# A helical minibinder against a DUF1987 domain-containing protein

The starting design is a 90-residue minibinder that lays its first two helices and the following loop against a DUF1987 domain-containing protein from Bacteroidota. Every structure and every effect on binding described here is a computed prediction, not a measurement.

Target sequence: MDNLIISGSNQTPTIKLQRGLIEISGRSIPEDPVAFYRPVMEWLNTYVENLPEFTQINLQFEYINTSSSKALHNILKTLNDKCDESHKMEINWFYEEGDDDMFELGQFFEPYLRIPMKYIQTAE

Starting design: SREEKERILEAGIARLRERKRRGRGLEGRARRIVLLVLAILDPDSAEDLDDLSEEEIEERFDEFIENAESEEMRRKLRELRELYREIRRQ

Computed backbone of the complex, before any changes:
């Protein structure tokens, strides 16, 4: 399967999807979140049918609204349902110093995922 | 599934319990978690959830509680609503 690369804007994150590495970063307030995230979900649905031994997931949101957070939930659930001892995954959850809201969003997802989450503080 | 929905509700409850324990006026942060939980539980929910009034959030809670799939779901929805109400009063 081919890599998926979406260049970010002031309202949409940069997305880089490849075998073994899933990266989403920037601001997520798309006008049509279902349409924006649809190709990401389609790529992921194919990806999870033939997982590598390890997938690194790097999530670094400057800002994310509720509808995008729901889309992120669906992304994480899709991956979580398919990870196992032979196909391991790890989440790096990046948050800026003092951004308690972003840190708490990671804390919301963490307890119902099997995928371990590392919190990585960055400078503002 | 119902088990997944229960886990999502527990995650929301855990977040609000932590915010209540810390006691600072963090109503806006609690609101984001509540809206996210409600959005996940209702896949057909409106994309403009961030614009809901507090009255509209209460109506959504009432609807979810009335239509809860089980008594356990109903209990968790009531707990989440009460935690949110308590935080808003701080």
């Amino acid at each position: 399967m081919d890599n998926l690369i979406i260049s970010g804007s002031n309202q949409t994150p940069t997305i880089k999807l490849q075998r073994g590495l899933i990266e989403i970063s920037g601001r997520s307030i798309p006008e049509d979140p279902v349409a924006f995230y649809r190709p990401v979900m389609e790529w992921l649905n194919t990806y999870v049918e033939n997982l590598p031994e390890f997938t690194q997931i790097n999530l670094q949101f400057e800002y994310i609204n509720t509808s995008s957070s729901k889309a992120l939930h669906n992304i994480l659930k899709t991956l979580n349902d398919k990870c196992d001892e032979s196909h391991k995954m790890e989440i790096n959850w990046f948050y800026e110093e003092g951004d308690d809201d972003m840190f708490e969003l990671g804390q919301f997802f963490e307890p119902y995922l099997r995928i371990p989450m590392k919190y990585i503080q960055t400078a503002e | 599934s119902r088990e997944e929905k229960e886990r999502i509700l527990e995650a929301g409850i855990a977040r609000l319990r932590e915010r209540k324990r810390r006691g600072r006026g963090l109503e806006g942060r609690a609101r984001r978690i509540v809206l996210l939980v409600l959005a996940i539980l209702d896949p057909d929910s409106a994309e403009d959830l961030d614009d809901l009034s507090e009255e509209e959030i209460e109506e959504r809670f009432d609807e979810f509680i009335e239509n809860a799939e089980s008594e356990e779901m109903r209990r968790k929805l009531r707990e989440l609503r009460e935690l949110y109400r308590e935080i808003r009063r701080q």

The binder's Ile8, Ala11, Ile33, Leu36, Val37 and Ile40 cover a patch around the target's His73, Phe108 and Tyr112. Salt bridges flank this core, joining binder Glu4 to target Lys77, binder Arg19 to target Glu104, and binder Arg29 to target Asp100 and Asp101. In the binder's loop, Asp50 hydrogen-bonds to target Thr66. Each mutant is made from and compared with the reference, the best design so far.

## Glutamate 27 to alanine

This mutant scores about level with the reference and is not kept. Position 27, in the binder's second helix, makes no lasting contact with the target as either residue.

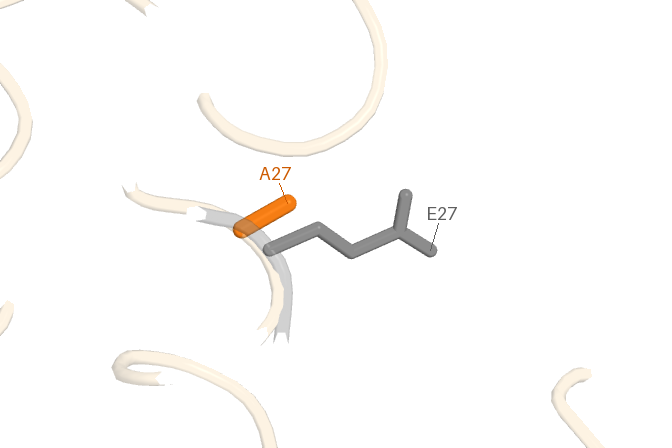
Glutamate 27 to alanine, with no target residue near enough to draw; close-ups show old side chains in gray, new ones in orange and target residues in blue. Each close-up shows one of several predicted models, with close polar atoms joined by dashes; some don't hold up in repeat predictions, and the text doesn't count them.

## Aspartate 42 to glutamate

The score is essentially unchanged, and the reference stands. This loop residue hydrogen-bonds to target Lys70 through its backbone, a bond that survives the lengthening of the side chain.

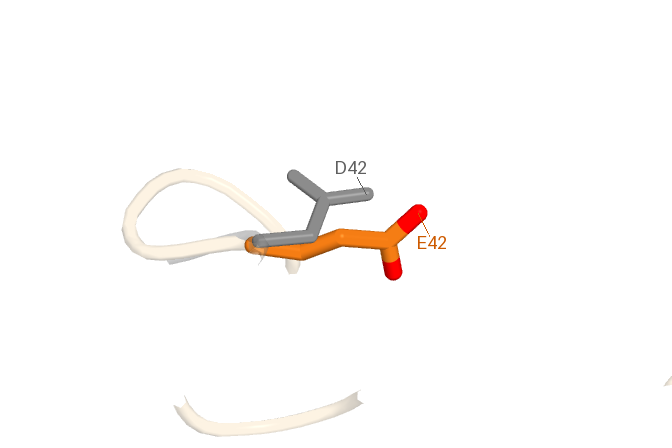
Aspartate 42 to glutamate, with no target residue near enough to draw.

## Glutamate 4 to valine, isoleucine 8 to tyrosine, leucine 36 to histidine

The mutant scores far below the reference and is discarded. Val4 gives up the salt bridge to target Lys77 and rests on Tyr112, while Tyr8 hydrogen-bonds to target His73 and spreads onto Phe108 and Phe109. His36 hydrogen-bonds to target Ser69 but loses leucine's contact with Phe108. The binder's Arg7 and Ala11 also leave target Tyr112. The core appears disturbed, though no single mutation can be blamed.

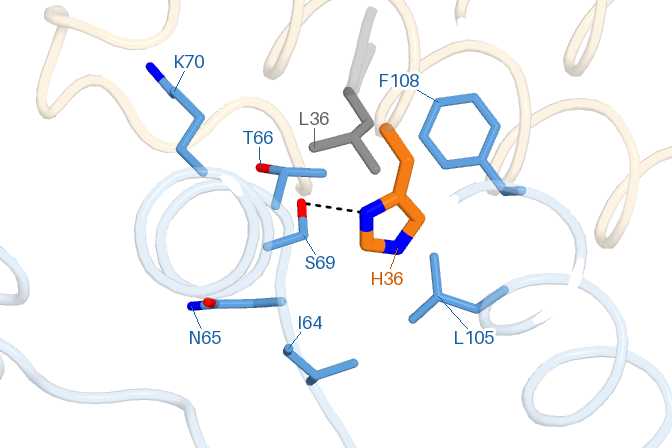
Leucine 36 to histidine, with target residues including Thr66, Ser69, Leu105 and Phe108.

## Leucine 35 to threonine, leucine 36 to glutamine, aspartate 50 to glutamine

This combination is far inferior by the score and is dropped. In the reference, Leu35 grazes target Thr66, Leu36 lies against target Ser69, Lys70 and Phe108, and Asp50 bonds to target Thr66. The mutant cannot be placed reliably, so its contacts are unknown. Weakening the nonpolar core and the loop's attachment together is a plausible cause.

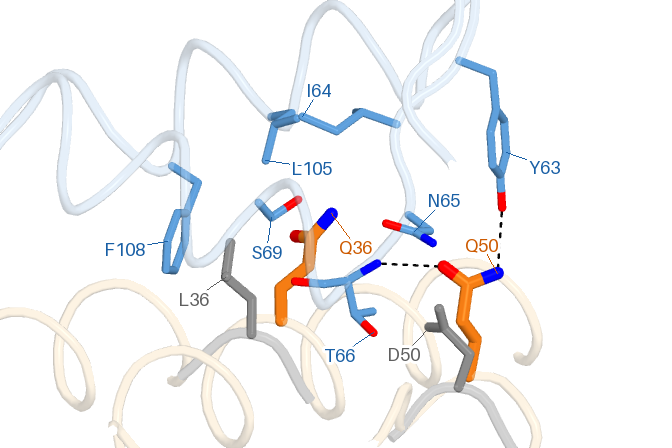
Leucine 36 and aspartate 50, each to glutamine, with target residues including Thr66, Ser69 and Phe108.

## Aspartate 42 to leucine

The mutant scores much like the reference, which stays. Leucine keeps the backbone hydrogen bond to target Lys70, suggesting that side-chain charge matters little here. Elsewhere, binder Arg32 trades its bond to the backbone of target Ile64 for a salt bridge with Asp101.

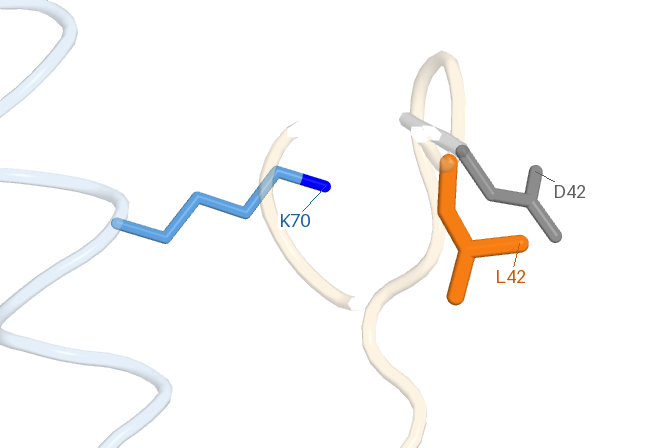
Aspartate 42 to leucine, beside target Lys70.

## Isoleucine 8 to serine, arginine 32 to tyrosine, serine 45 to asparagine

Together these score below the reference and are not retained. Ser8 only skims target His73 and Tyr112, against which isoleucine packs. Tyr32 hydrogen-bonds to target Ser69 and the backbone of Ile64 and Asn65, and the Asn45 backbone bonds to target Lys70. The added polar contacts may not repay the lost packing, or the salt bridge lost between binder Arg29 and target Asp100.

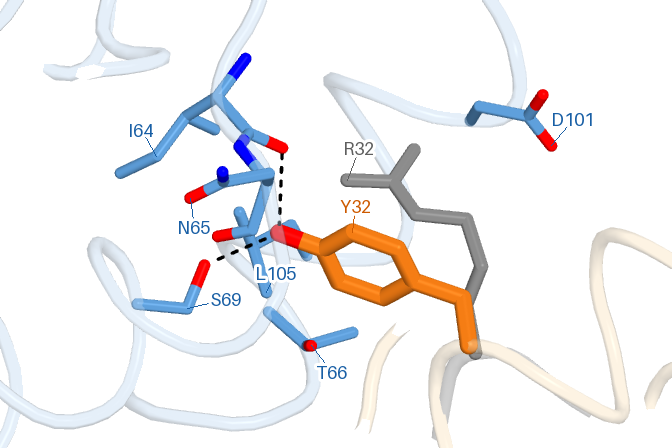
Arginine 32 to tyrosine, with target residues including Ile64, Asn65, Thr66 and Ser69.

## Arginine 19 to leucine

This mutant is superior by the score and becomes the reference. Arg19, in the first helix, forms a salt bridge with target Glu104, whereas leucine hardly reaches it. Binder Arg29 now pairs with target Glu104 in place of Asp101. The contacts alone do not explain the gain, but removing one arginine may ease the crowding of positive charge near the binder's Arg15, Arg22 and Arg29.

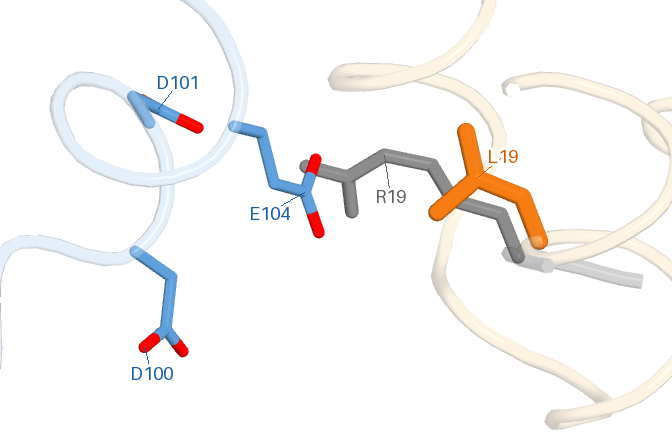
Arginine 19 to leucine, with target Asp100, Asp101 and Glu104.

## Leucine 19 to methionine, glycine 28 to glutamate, serine 45 to glutamate

The score hardly moves, and none of these is kept. Met19 rests on target Glu104, which loses its salt bridges to binder Arg22 and Arg29. Glu45 gives up a backbone bond to target Lys70, and position 28 remains without a stable partner. Small gains and losses may cancel.

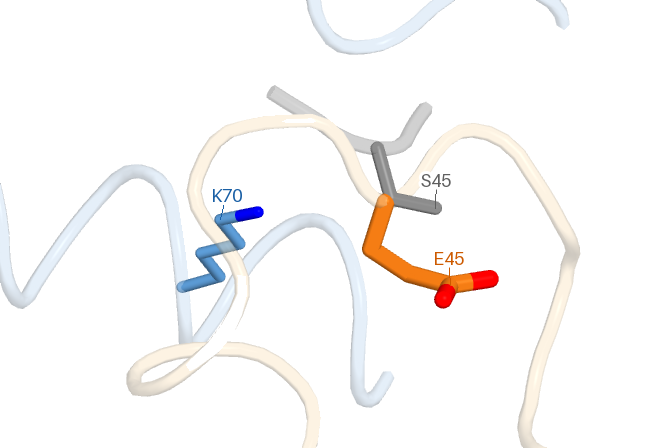
Serine 45 to glutamate, beside target Lys70.

## Glutamate 4 to tyrosine, arginine 7 to phenylalanine, aspartate 50 to alanine

By the score this mutant is inferior, so the reference holds. Tyr4 replaces the salt bridge to target Lys77 with broader packing and a hydrogen bond to His73. Phe7 only brushes target Tyr112, where arginine lies against the ring, and Ala50 loses the hydrogen bonds to target Thr66. Added aromatic surface seems not to make up for these losses.

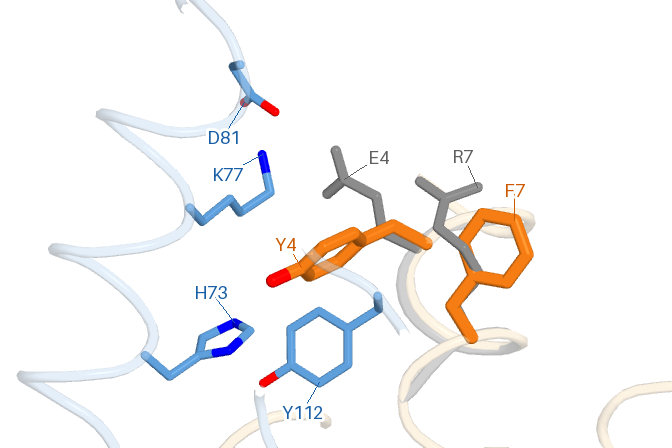
Glutamate 4 to tyrosine and arginine 7 to phenylalanine, with target His73, Lys77, Asp81 and Tyr112.

## Lysine 76 to leucine

The mutant scores on a par with the reference and is set aside. Neither side chain engages the target from this site in the binder's fourth helix.

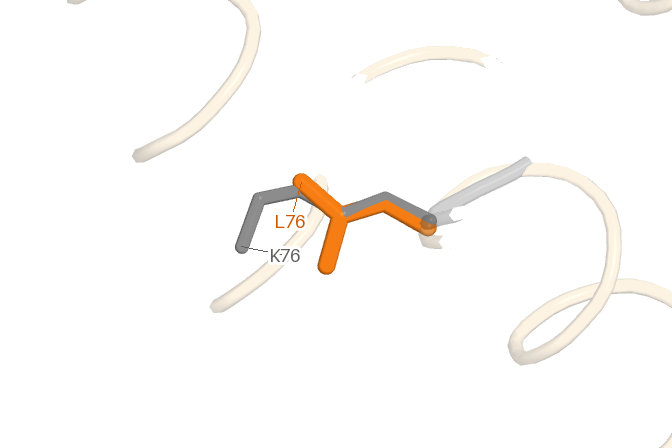
Lysine 76 to leucine, with no target residue near enough to draw.

## Alanine 11 to isoleucine

The result is a near tie, and alanine stays. Isoleucine preserves the contacts with target Phe108 and Tyr112 and adds Pro111, whose backbone also gains a hydrogen bond from binder Arg7. There seems to be room for a larger nonpolar group, but little reward.

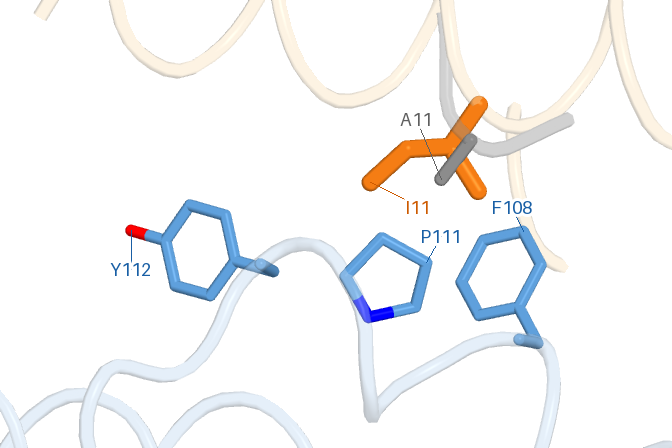
Alanine 11 to isoleucine, with target Phe108, Pro111 and Tyr112.

## Leucine 19 to asparagine

This mutant scores about the same as the reference, which keeps leucine. Asn19 hydrogen-bonds to target Glu104, which leucine only grazes, while binder Arg22 and Arg29 lose their bridges to it. Since leucine, methionine and asparagine fare alike, the earlier gain probably comes from removing arginine rather than from adding nonpolar surface.

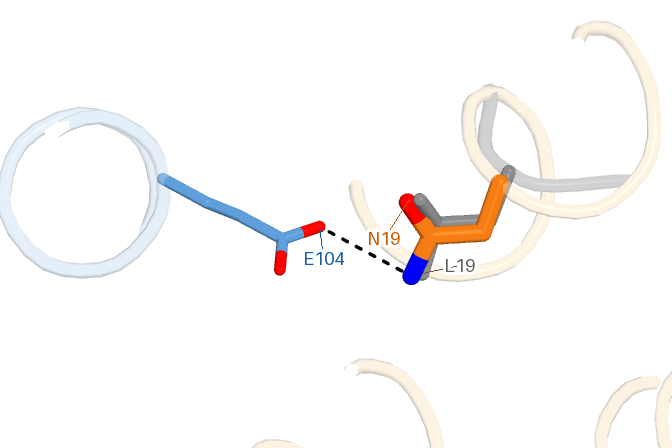
Leucine 19 to asparagine, beside target Glu104.

## Alanine 11 to glutamine, proline 43 to aspartate, aspartate 50 to glutamate

The mutant scores below the reference and is not carried forward. Gln11 keeps alanine's contacts and adds hydrogen bonds to the target backbone at Gln107 and Phe108. Position 43 still skims target Lys70, and Glu50 retains the bonds to target Thr66. Binder Ile40 comes away from target Phe108, which may matter, but the contacts give no clear explanation.

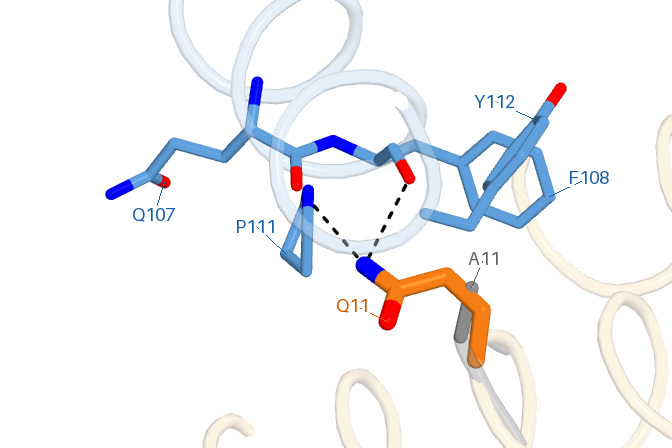
Alanine 11 to glutamine, with target Gln107, Phe108, Pro111 and Tyr112.

## Arginine 24 to lysine, glutamate 27 to alanine, aspartate 48 to asparagine

These leave the score about where it is, and the reference remains. None of the three positions holds a persistent contact with the target before or after.

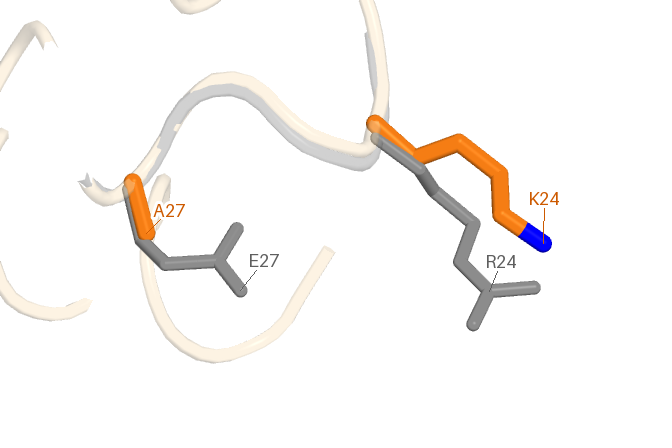
Arginine 24 to lysine and glutamate 27 to alanine, with no target residue near enough to draw.

## Isoleucine 8 to valine, leucine 36 to proline, proline 43 to glutamate

The mutant is comparable by the score and is not adopted. Val8 keeps target Tyr112 and exchanges His73 for Phe108. Pro36 keeps target Ser69 but loses Phe108, and position 43 stays marginal. Proline usually strains a helix, so the tolerance is surprising; new contacts from binder Leu35 to target Thr66 and binder Ile40 to target Lys70 may compensate.

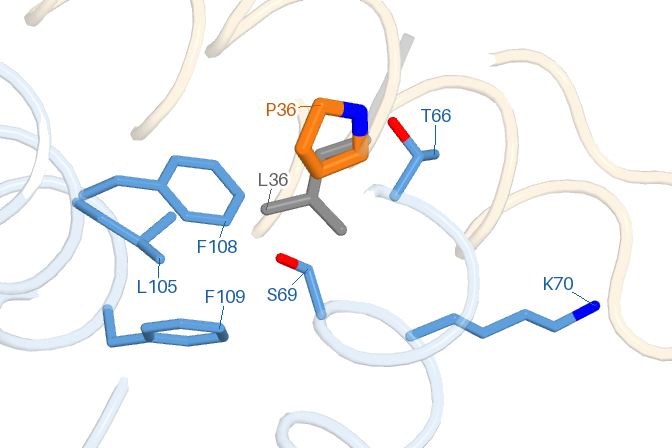
Leucine 36 to proline, with target residues including Thr66, Ser69, Lys70 and Phe108.

## Isoleucine 8 to tyrosine, arginine 32 to threonine, proline 43 to tyrosine

This mutant scores far below the reference and is rejected. Tyr8 hydrogen-bonds to target His73 and reaches Phe108 and Phe109, but leaves Tyr112. Thr32 loses arginine's contact with target Asp101, while the Tyr43 backbone gains a bond to target Lys70. Both mutants bearing Tyr8 fare very poorly, hinting that the ring is too bulky here, although neither isolates it.

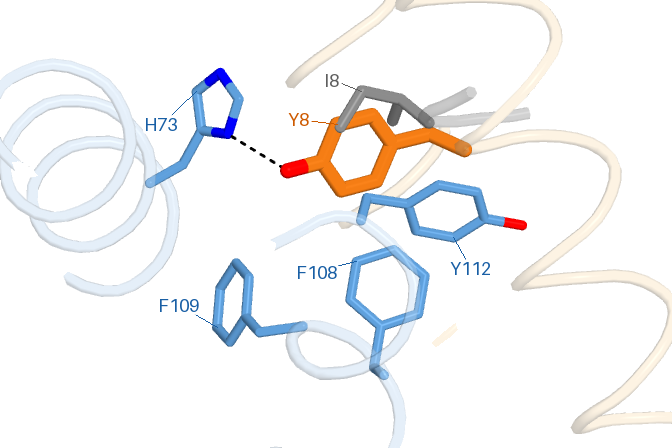
Isoleucine 8 to tyrosine, with target His73, Phe108, Phe109 and Tyr112.

## Isoleucine 8 to valine, arginine 29 to isoleucine, alanine 46 to aspartate

The combination scores above the reference and replaces it. Val8 keeps target Tyr112 while releasing His73. Ile29 exchanges salt bridges for packing across target Asp100, Asp101 and Glu104, and Asp46, like alanine, only brushes target Val34. Binder Leu19 settles onto target Glu104, binder Leu36 reaches target Phe109, and binder Arg32 regains the backbone of target Ile64. Closer packing and less crowded positive charge may both help, but the credit cannot be divided among the mutations.

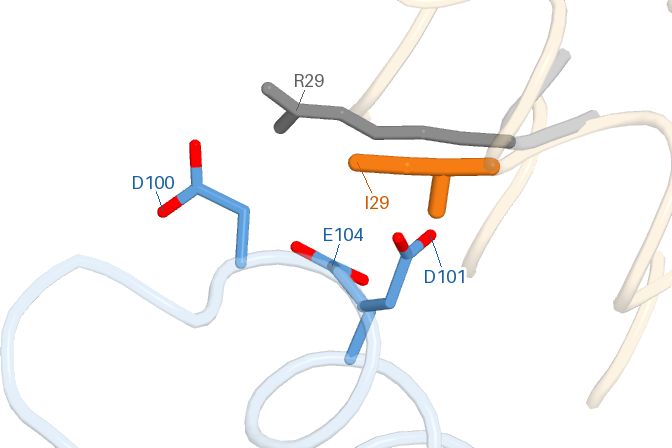
Arginine 29 to isoleucine, with target Asp100, Asp101 and Glu104.

## Arginine 32 to valine, proline 43 to glutamine, aspartate 50 to alanine

This mutant is inferior by the score and is not kept. Val32 can form neither the hydrogen bond to target Ile64 nor the salt bridge to Asp101, and Ala50 lets go of target Thr66. Position 43 still scarcely meets target Lys70. Losing polar anchors on the target's 64–66 segment is a likely cause.

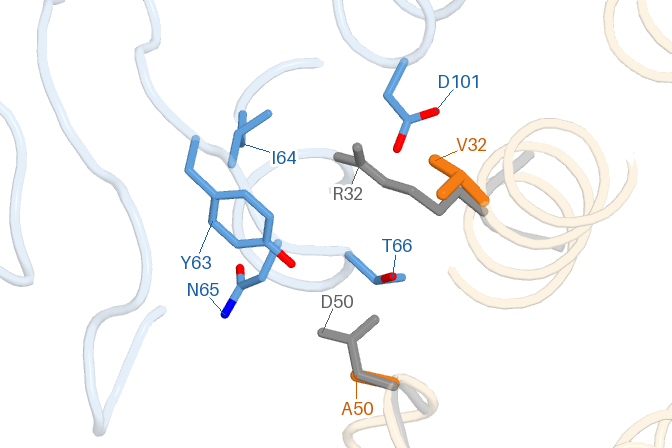
Arginine 32 to valine and aspartate 50 to alanine, with target residues including Ile64, Thr66 and Asp101.

## The final design and what the target favors

The best design combines isoleucine 8 to valine, arginine 19 to leucine, arginine 29 to isoleucine and alanine 46 to aspartate. It scores far above the start, and its interface is predicted with confidence.

Final design: SREEKERVLEAGIARLRELKRRGRGLEGIARRIVLLVLAILDPDSDEDLDDLSEEEIEERFDEFIENAESEEMRRKLRELRELYREIRRQ

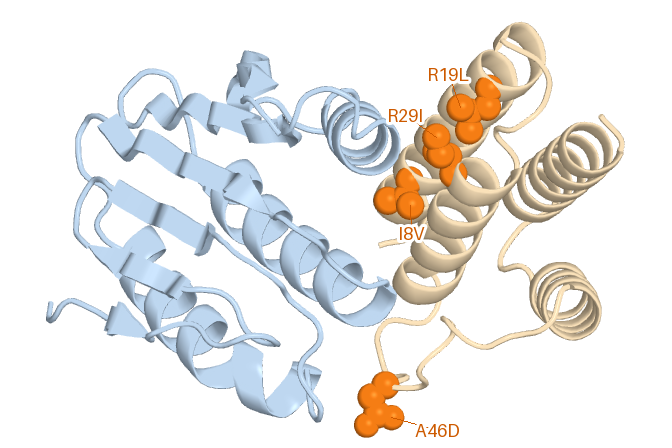
The final complex, with the target pale blue, the binder pale orange and the side chains that differ from the start as orange spheres.

The predictions favor a nonpolar face over the target's His73, Phe108, Phe109 and Tyr112, supplied by binder positions 8, 11, 33, 36, 37 and 40. Valine or isoleucine suits position 8, alanine or isoleucine suits 11, and leucine suits 36, where proline is tolerated in one combination. Opposite the target's acidic Asp100, Asp101 and Glu104, they favor fewer arginines: binder Arg15, Arg22 and Arg32 provide the salt bridges, with an uncharged residue at 19 and, less certainly, isoleucine at 29.

At the rim, binder Glu4 pairs with target Lys77, binder Arg7 lies on target Tyr112, and binder Asp50 holds target Thr66. The hydrogen bonds to target Lys70 come from the binder's backbone, leaving latitude in the side chain at 42. The predictions argue against replacing binder Glu4, Arg32 or Asp50, and against tyrosine or serine at 8, glutamine at 11, and histidine or glutamine at 36, although each of these warnings rests on mutants with several changes.